# Designing a minibinder for an iron-sulfur cluster assembly accessory protein

The starting design is a 66-residue minibinder that lays its first strand along an iron-sulfur cluster assembly accessory protein from Oceanithermus. All structures and binding changes here come from a computational model of the interface, and none is measured.

Target sequence: METQTAVGLTVTEAAAAKLAEVLQQLEKPRAAVRVYAQGHGHHVQYGMSVDEHALDGDVVLQAGTVTIRVDPVSWTQLEGATIDWTAGEQGEGFVIQPARAHEGCGCGGGCGCGH

Starting binder: SASSETYTLLILREGGAVTIDIWVQEGRSPRRRYRRRGTEEEVERFLRSPFPREVAERLLALLRRQ

Modelled complex:
């Protein structure tokens, strides 16, 4: 690839606001958030931490006032994903949806794979 | 499917203490949350307790990259 074009990691307004709140509570409003992925396929787990140092090859994104950094290895699992902050049964939380959130034909007998 | 759970770990280090938040999601819904604060050893011990072994190993790998 001769030209580097970032295909987005989507960070919703709610998630960006929550990350900004986290940074303010730490009194590090200018620090970046580093997002990590560990695993392969649909067996991937995600991590986030406060990061004050850029590394070579990081993908860098802006989400509101928050700088997001992703290492190149983790980017393979995070490209095209969405980070959201949303409500669930036990309160609010971060949700990360990979670009391939639904793999295969797993919807039971109602989809085109079923008869 | 029960096997489609995804875990997101937030790691905060404050001096000698580590605070983790973990959100467990199924699909687009957060289902459970765990929060722990302690030494690195205490947090690592927690991660080995409530999660399947493969998940625990991935979460420990994320923690140790910090």
């Amino acid at each position: 690839m001769e030209t580097q074009t970032a295909v987005g990691l989507t960070v919703t307004e709610a998630a960006a606001a929550k990350l900004a709140e986290v940074l303010q509570q730490l009194e590090k409003p200018r620090a970046a958030v580093r997002v990590y992925a560990q695993g392969h396929g649909h067996h991937v787990q995600y991590g986030m931490s406060v990061d004050e140092h850029a590394l070579d090859g990081d993908v860098v994104l802006q989400a509101g006032t928050v700088t997001i950094r992703v290492d190149p290895v983790s980017w393979t699992q995070l490209e095209g994903a969405t980070i959201d902050w949303t409500a669930g049964e036990q309160g609010e939380g971060f949700v990360i949806q990979p670009a391939r959130a639904h793999e295969g034909c797993g919807c039971g007998g109602g989809c085109g794979c079923g008869h | 499917s029960a096997s489609s759970e995804t875990y997101t770990l937030l790691i905060l280090r404050e001096g000698g203490a580590v605070t983790i938040d973990i959100w467990v999601q199924e699909g687009r819904s957060p289902r459970r949350r765990y929060r722990r604060r302690g030494t690195e050893e205490e947090v690592e011990r927690f991660l080995r307790s409530p999660f399947p072994r493969e998940v625990a190993e991935r979460l420990l790998a994320l923690l140790r990259r910090q």

Binder Tyr7, Leu9 and Ile11 pair through their backbones with target Tyr46 and Met48. On the binder's second strand, Trp23 rests against target Trp85, Gly93 and Phe94, and Gln25 against target Val95. A binder helix brings Arg58, Ala61, Leu62 and Arg65 onto the surface around target Tyr36, Gln38 and Gln45.

Each round swaps binder residues in the best design so far, called the reference, and is compared with it.

Round 1. The variant with Glu5Lys, Leu12Val, Arg28Leu and Arg65His shows a predicted loss in affinity. Binder Arg65 forms a salt bridge with target Asp71 and a hydrogen bond with Ser74. The shorter, mostly neutral histidine keeps only the contact with target Tyr36. This is a plausible cost, though the four swaps are not separated. The starting design remains the reference.

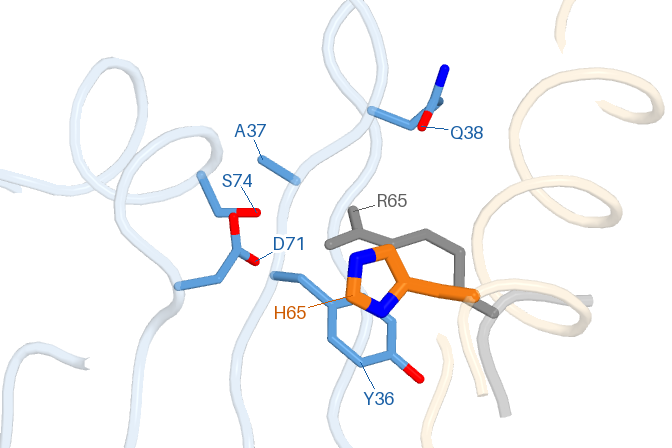
Arg65His near target Tyr36, Asp71 and Ser74, with the old side chain gray, the new one orange and target residues blue. In every panel, a dashed line is a polar contact in that particular model; the discussion ignores those that don't recur across predictions.

Round 2. With Thr8Leu, Gly27Asn, Pro30Ala and Arg65Ser, predicted binding goes down sharply. The model cannot place this variant reliably, so only the old contacts can guide us. Serine is probably too short to reach target Asp71, and alanine offers less surface than proline to target Gly93 and Val95. All four swaps are dropped.

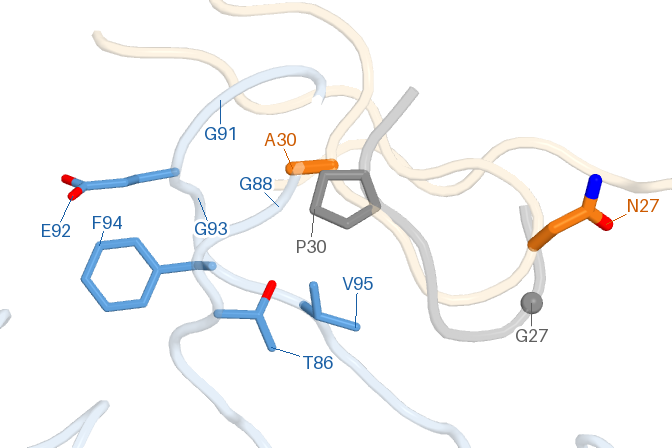
Pro30Ala and Gly27Asn beside target Thr86, Gly88 and the stretch from Gly91 to Val95.

Round 3. Together, Leu12Trp, Trp23Val, Gln25Asn and Val55Ser are predicted to destabilize the complex greatly. No dependable binding mode emerges. Valine has neither tryptophan's broad ring to cover target Trp85 and Phe94 nor its NH to bond with the backbone of Glu92. That may matter, but the other swaps could share the blame. The reference stands.

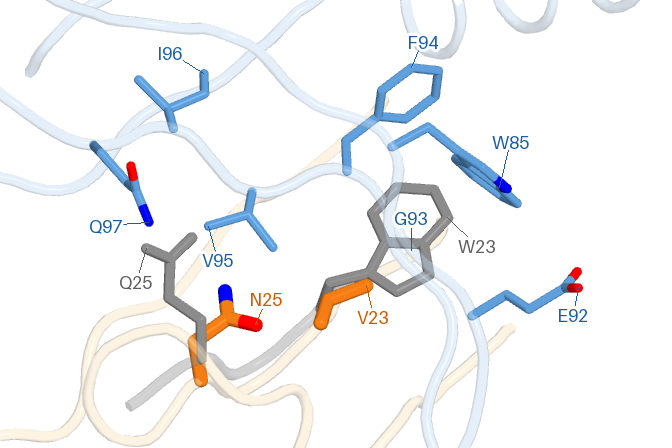
Trp23Val and Gln25Asn near target Trp85 and Glu92 through Gln97.

Round 4. The variant carrying Thr8Val and Pro30Val brings a computed gain in affinity. Binder Val8 meets target Ile96 as threonine did, but a methyl replaces the hydroxyl, which should suit a hydrophobic neighbor. Binder Val30 keeps the contact with target Gly93 and gives up proline's others, so broad contact there seems unnecessary. Neither swap is tested alone, and both enter the new reference.

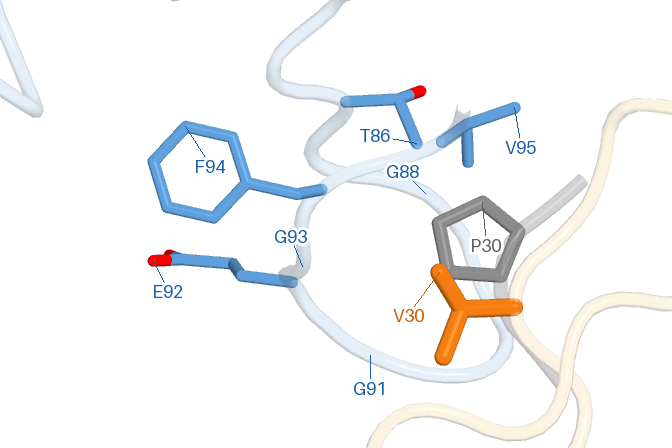
Pro30Val with target Thr86, Gly88 and Gly91 through Val95.

Round 5. For Leu59Ile with Ala61Ser, modelled binding goes down. Alanine sits against target Gln38, whereas the more polar serine only grazes it. Binder position 59 stays marginal to target Gln45. Binder Tyr7 also loses its backbone hydrogen bond to that glutamine, suggesting a small shift in the fit. The pair is discarded.

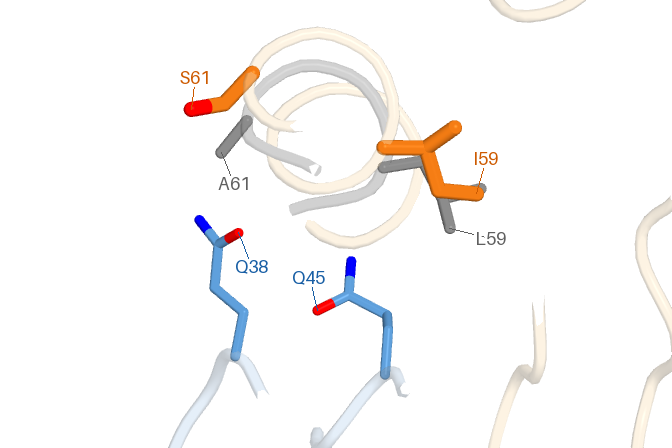
Ala61Ser and Leu59Ile near target Gln38 and Gln45.

Round 6. Arg28Leu with Arg33His leaves the predicted stability of the complex about unchanged. Leucine lies against target Gln97 just as arginine did, and binder Arg33 had only a faint contact with target Glu92 to lose. Neither positive charge appears essential. We keep the reference.

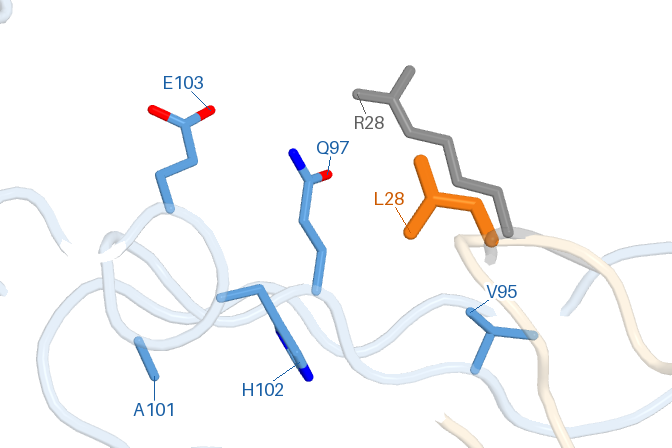
Arg28Leu among target Val95, Gln97, Ala101, His102 and Glu103.

Round 7. Variant Leu9Glu gives a large predicted loss in affinity. The backbone hydrogen bonds to target Tyr46 and Met48 survive, so strand pairing does not explain it. More likely, a carboxylate is costly in a sheltered spot near target Tyr36 and Gly47, where it would shed water without gaining a charged partner. Leucine stays.

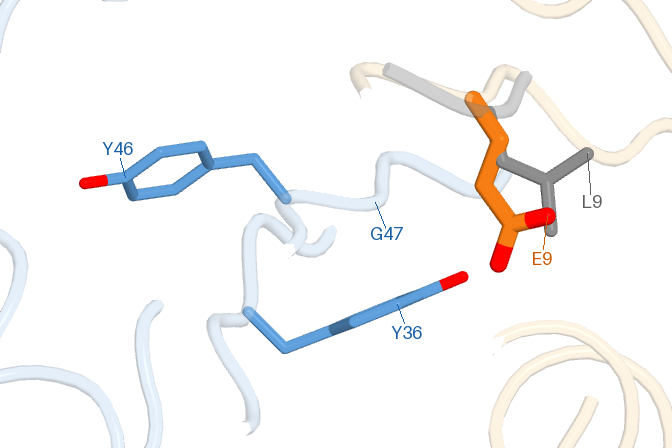
Leu9Glu beside target Tyr36, Tyr46 and Gly47.

Round 8. With Arg13Asn and Arg31Lys, computed binding stays roughly put. Binder position 13 skims target Lys28 before and after, and position 31 loses only a glancing contact with target Gln90. Such peripheral side chains probably contribute little. Neither swap is kept.

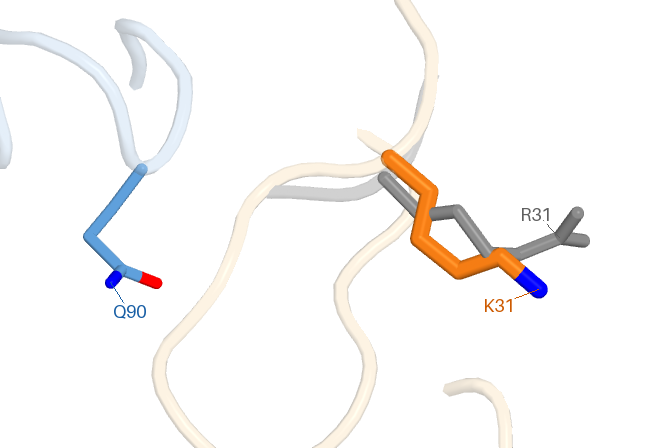
Arg31Lys near target Gln90.

Round 9. Glu14Met, Trp23Thr, Gln25Tyr and Leu62Asp are expected to destabilize the complex severely. The model finds no convincing placement. Two broad contacts are altered at once: binder Trp23 loses its ring, and binder Leu62, which covers target Tyr36, Tyr46 and Gly47, becomes short and charged. Either could be damaging, and the reference is retained.

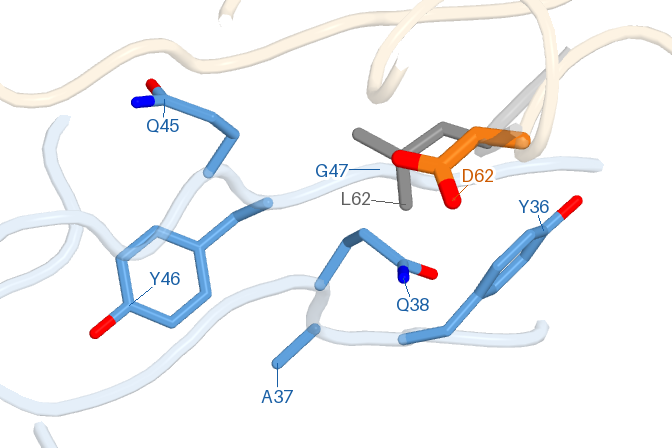
Leu62Asp near target Tyr36, Gln38 and Gln45 through Gly47, with the variant laid onto the earlier design's pose.

Round 10. Variant Trp23His shows a modelled loss in affinity. Histidine still touches target Gly93 and Phe94, and it hydrogen-bonds to the backbone of Phe94 instead of Glu92. However, it no longer reaches target Trp85. This single swap suggests that the site rewards the larger ring, consistent with rounds 3 and 9. Tryptophan stays.

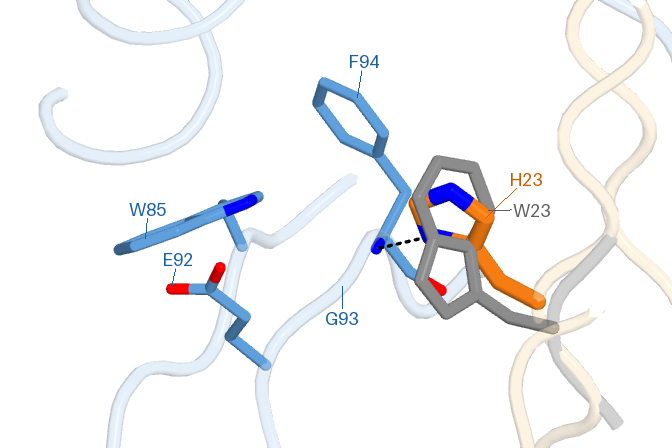
Trp23His against target Trp85, Glu92, Gly93 and Phe94.

Round 11. For Leu12Val, predicted binding holds about level. The side chain trades target Val22 for Leu26, one hydrophobic partner for another, and the swap is not adopted. With round 6, this makes Arg65His a stronger suspect in round 1, although Glu5Lys is not excluded.

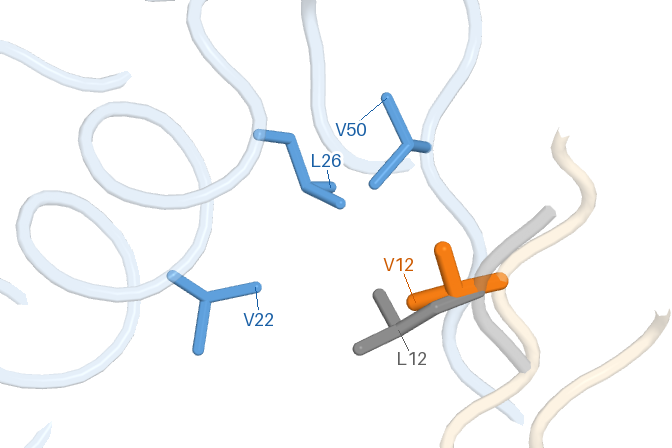
Leu12Val near target Val22, Leu26 and Val50.

Round 12. Leu62Ile is predicted to stabilize the complex. Isoleucine touches the same target residues as leucine: Tyr36, Gln38, Gln45, Tyr46 and Gly47. Nearby, binder Leu59 now settles against target Gln45. Branching closer to the backbone may give a snugger fit while preserving hydrophobic character. This variant becomes the reference.

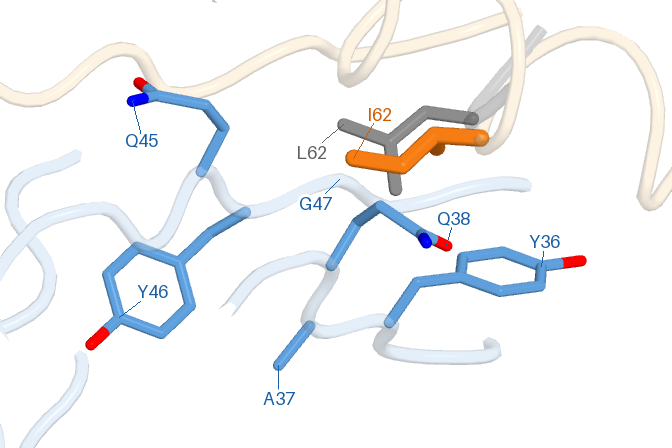
Leu62Ile among target Tyr36, Ala37, Gln38, Gln45, Tyr46 and Gly47.

Round 13. Variant Ala2Ser produces essentially no change in computed affinity. Neither residue makes lasting contact with the target from this terminal loop, so the added hydroxyl presumably faces water. The reference is unchanged.

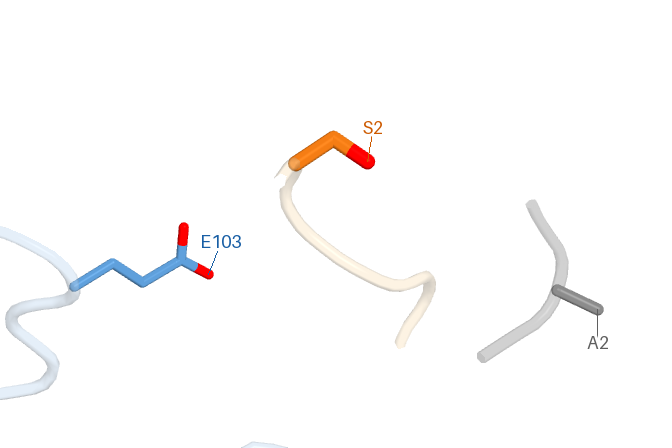
Ala2Ser and target Glu103, with the old binder laid onto the new pose.

Round 14. With Tyr7Trp and Glu14Asp, expected binding goes down. Tryptophan preserves tyrosine's contacts with target Gln45 and Tyr46, while the shorter aspartate loses only a light touch on target Leu26. These contacts do not account for the decline. Both swaps are set aside.

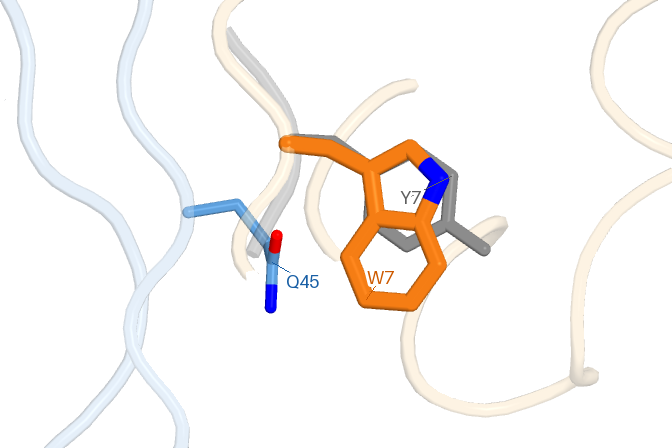
Tyr7Trp beside target Gln45.

Round 15. Gln25Lys destabilizes the modelled complex. Lysine still lies against target Val95, but glutamine's hydrogen bond to the backbone of target Ile96 disappears. An amide can both donate and accept hydrogen bonds, whereas lysine only donates, so length alone seems insufficient here. Glutamine stays.

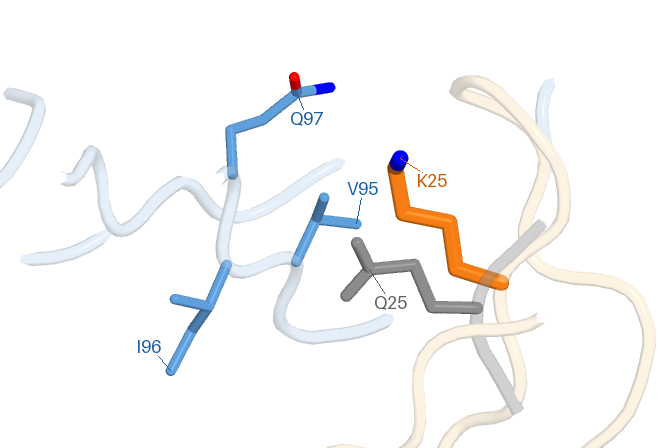
Gln25Lys alongside target Val95, Ile96 and Gln97.

Round 16. The variant with Leu9Met, Arg31Val, Val55Ala and Arg58Glu yields a predicted gain in affinity. Binder Arg58 bonds to the backbone of target His43. Glutamate bonds to target Gln45 instead, keeps the contact with Gln38 and adds Gly39. Binder Met9 maintains the strand pairing and, unlike the glutamate of round 7, is hydrophobic. Binder positions 31 and 55 have little or no target contact. The new hydrogen bond may help, but no swap is isolated. All four are carried forward.

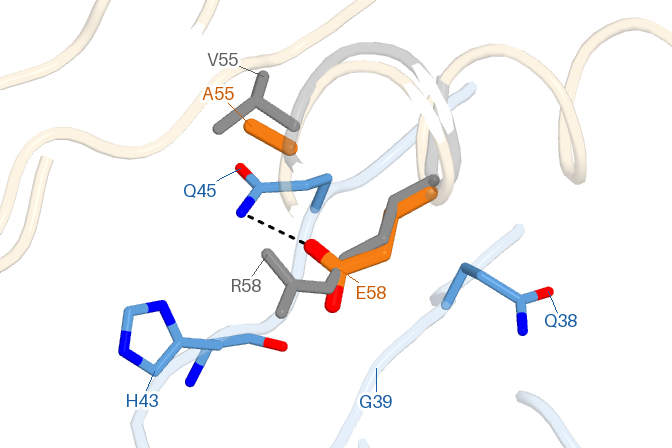
Arg58Glu and Val55Ala near target Gln38, Gly39, His43 and Gln45.

The best design is that of round 16, combining Thr8Val, Leu9Met, Pro30Val, Arg31Val, Val55Ala, Arg58Glu and Leu62Ile. Its interface is modelled with confidence, and it is predicted to bind far better than the start.

Final binder: SASSETYVMLILREGGAVTIDIWVQEGRSVVRRYRRRGTEEEVERFLRSPFPREAAEELLAILRRQ

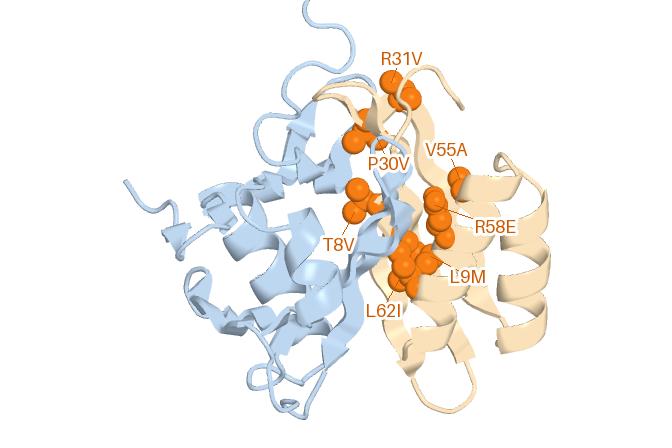
The whole final complex, with the target pale blue, the binder pale orange and side chains that differ from the start as orange spheres.

For this target, the predictions favor a binder strand paired with target Tyr46 and Met48, carrying a hydrophobic side chain at binder position 9. Beside it, they favor tryptophan at binder position 23 against target Trp85 and Phe94, and glutamine at 25 bonding to the backbone of target Ile96. On the binder helix, isoleucine at 62 is preferred to leucine over target Tyr36 and Tyr46.

Other preferences rest on combined swaps and are less certain: binder Val8 against target Ile96, binder Glu58 bonding to target Gln45, binder Ala61 against target Gln38, and binder Arg65 reaching target Asp71 and Ser74. Binder positions 2, 12, 13, 28, 31 and 33 appear tolerant of the swaps tried. The predictions argue against a negative charge at binder position 9, a smaller side chain at 23 and lysine at 25, and more tentatively against aspartate at 62 or a shorter side chain at 65.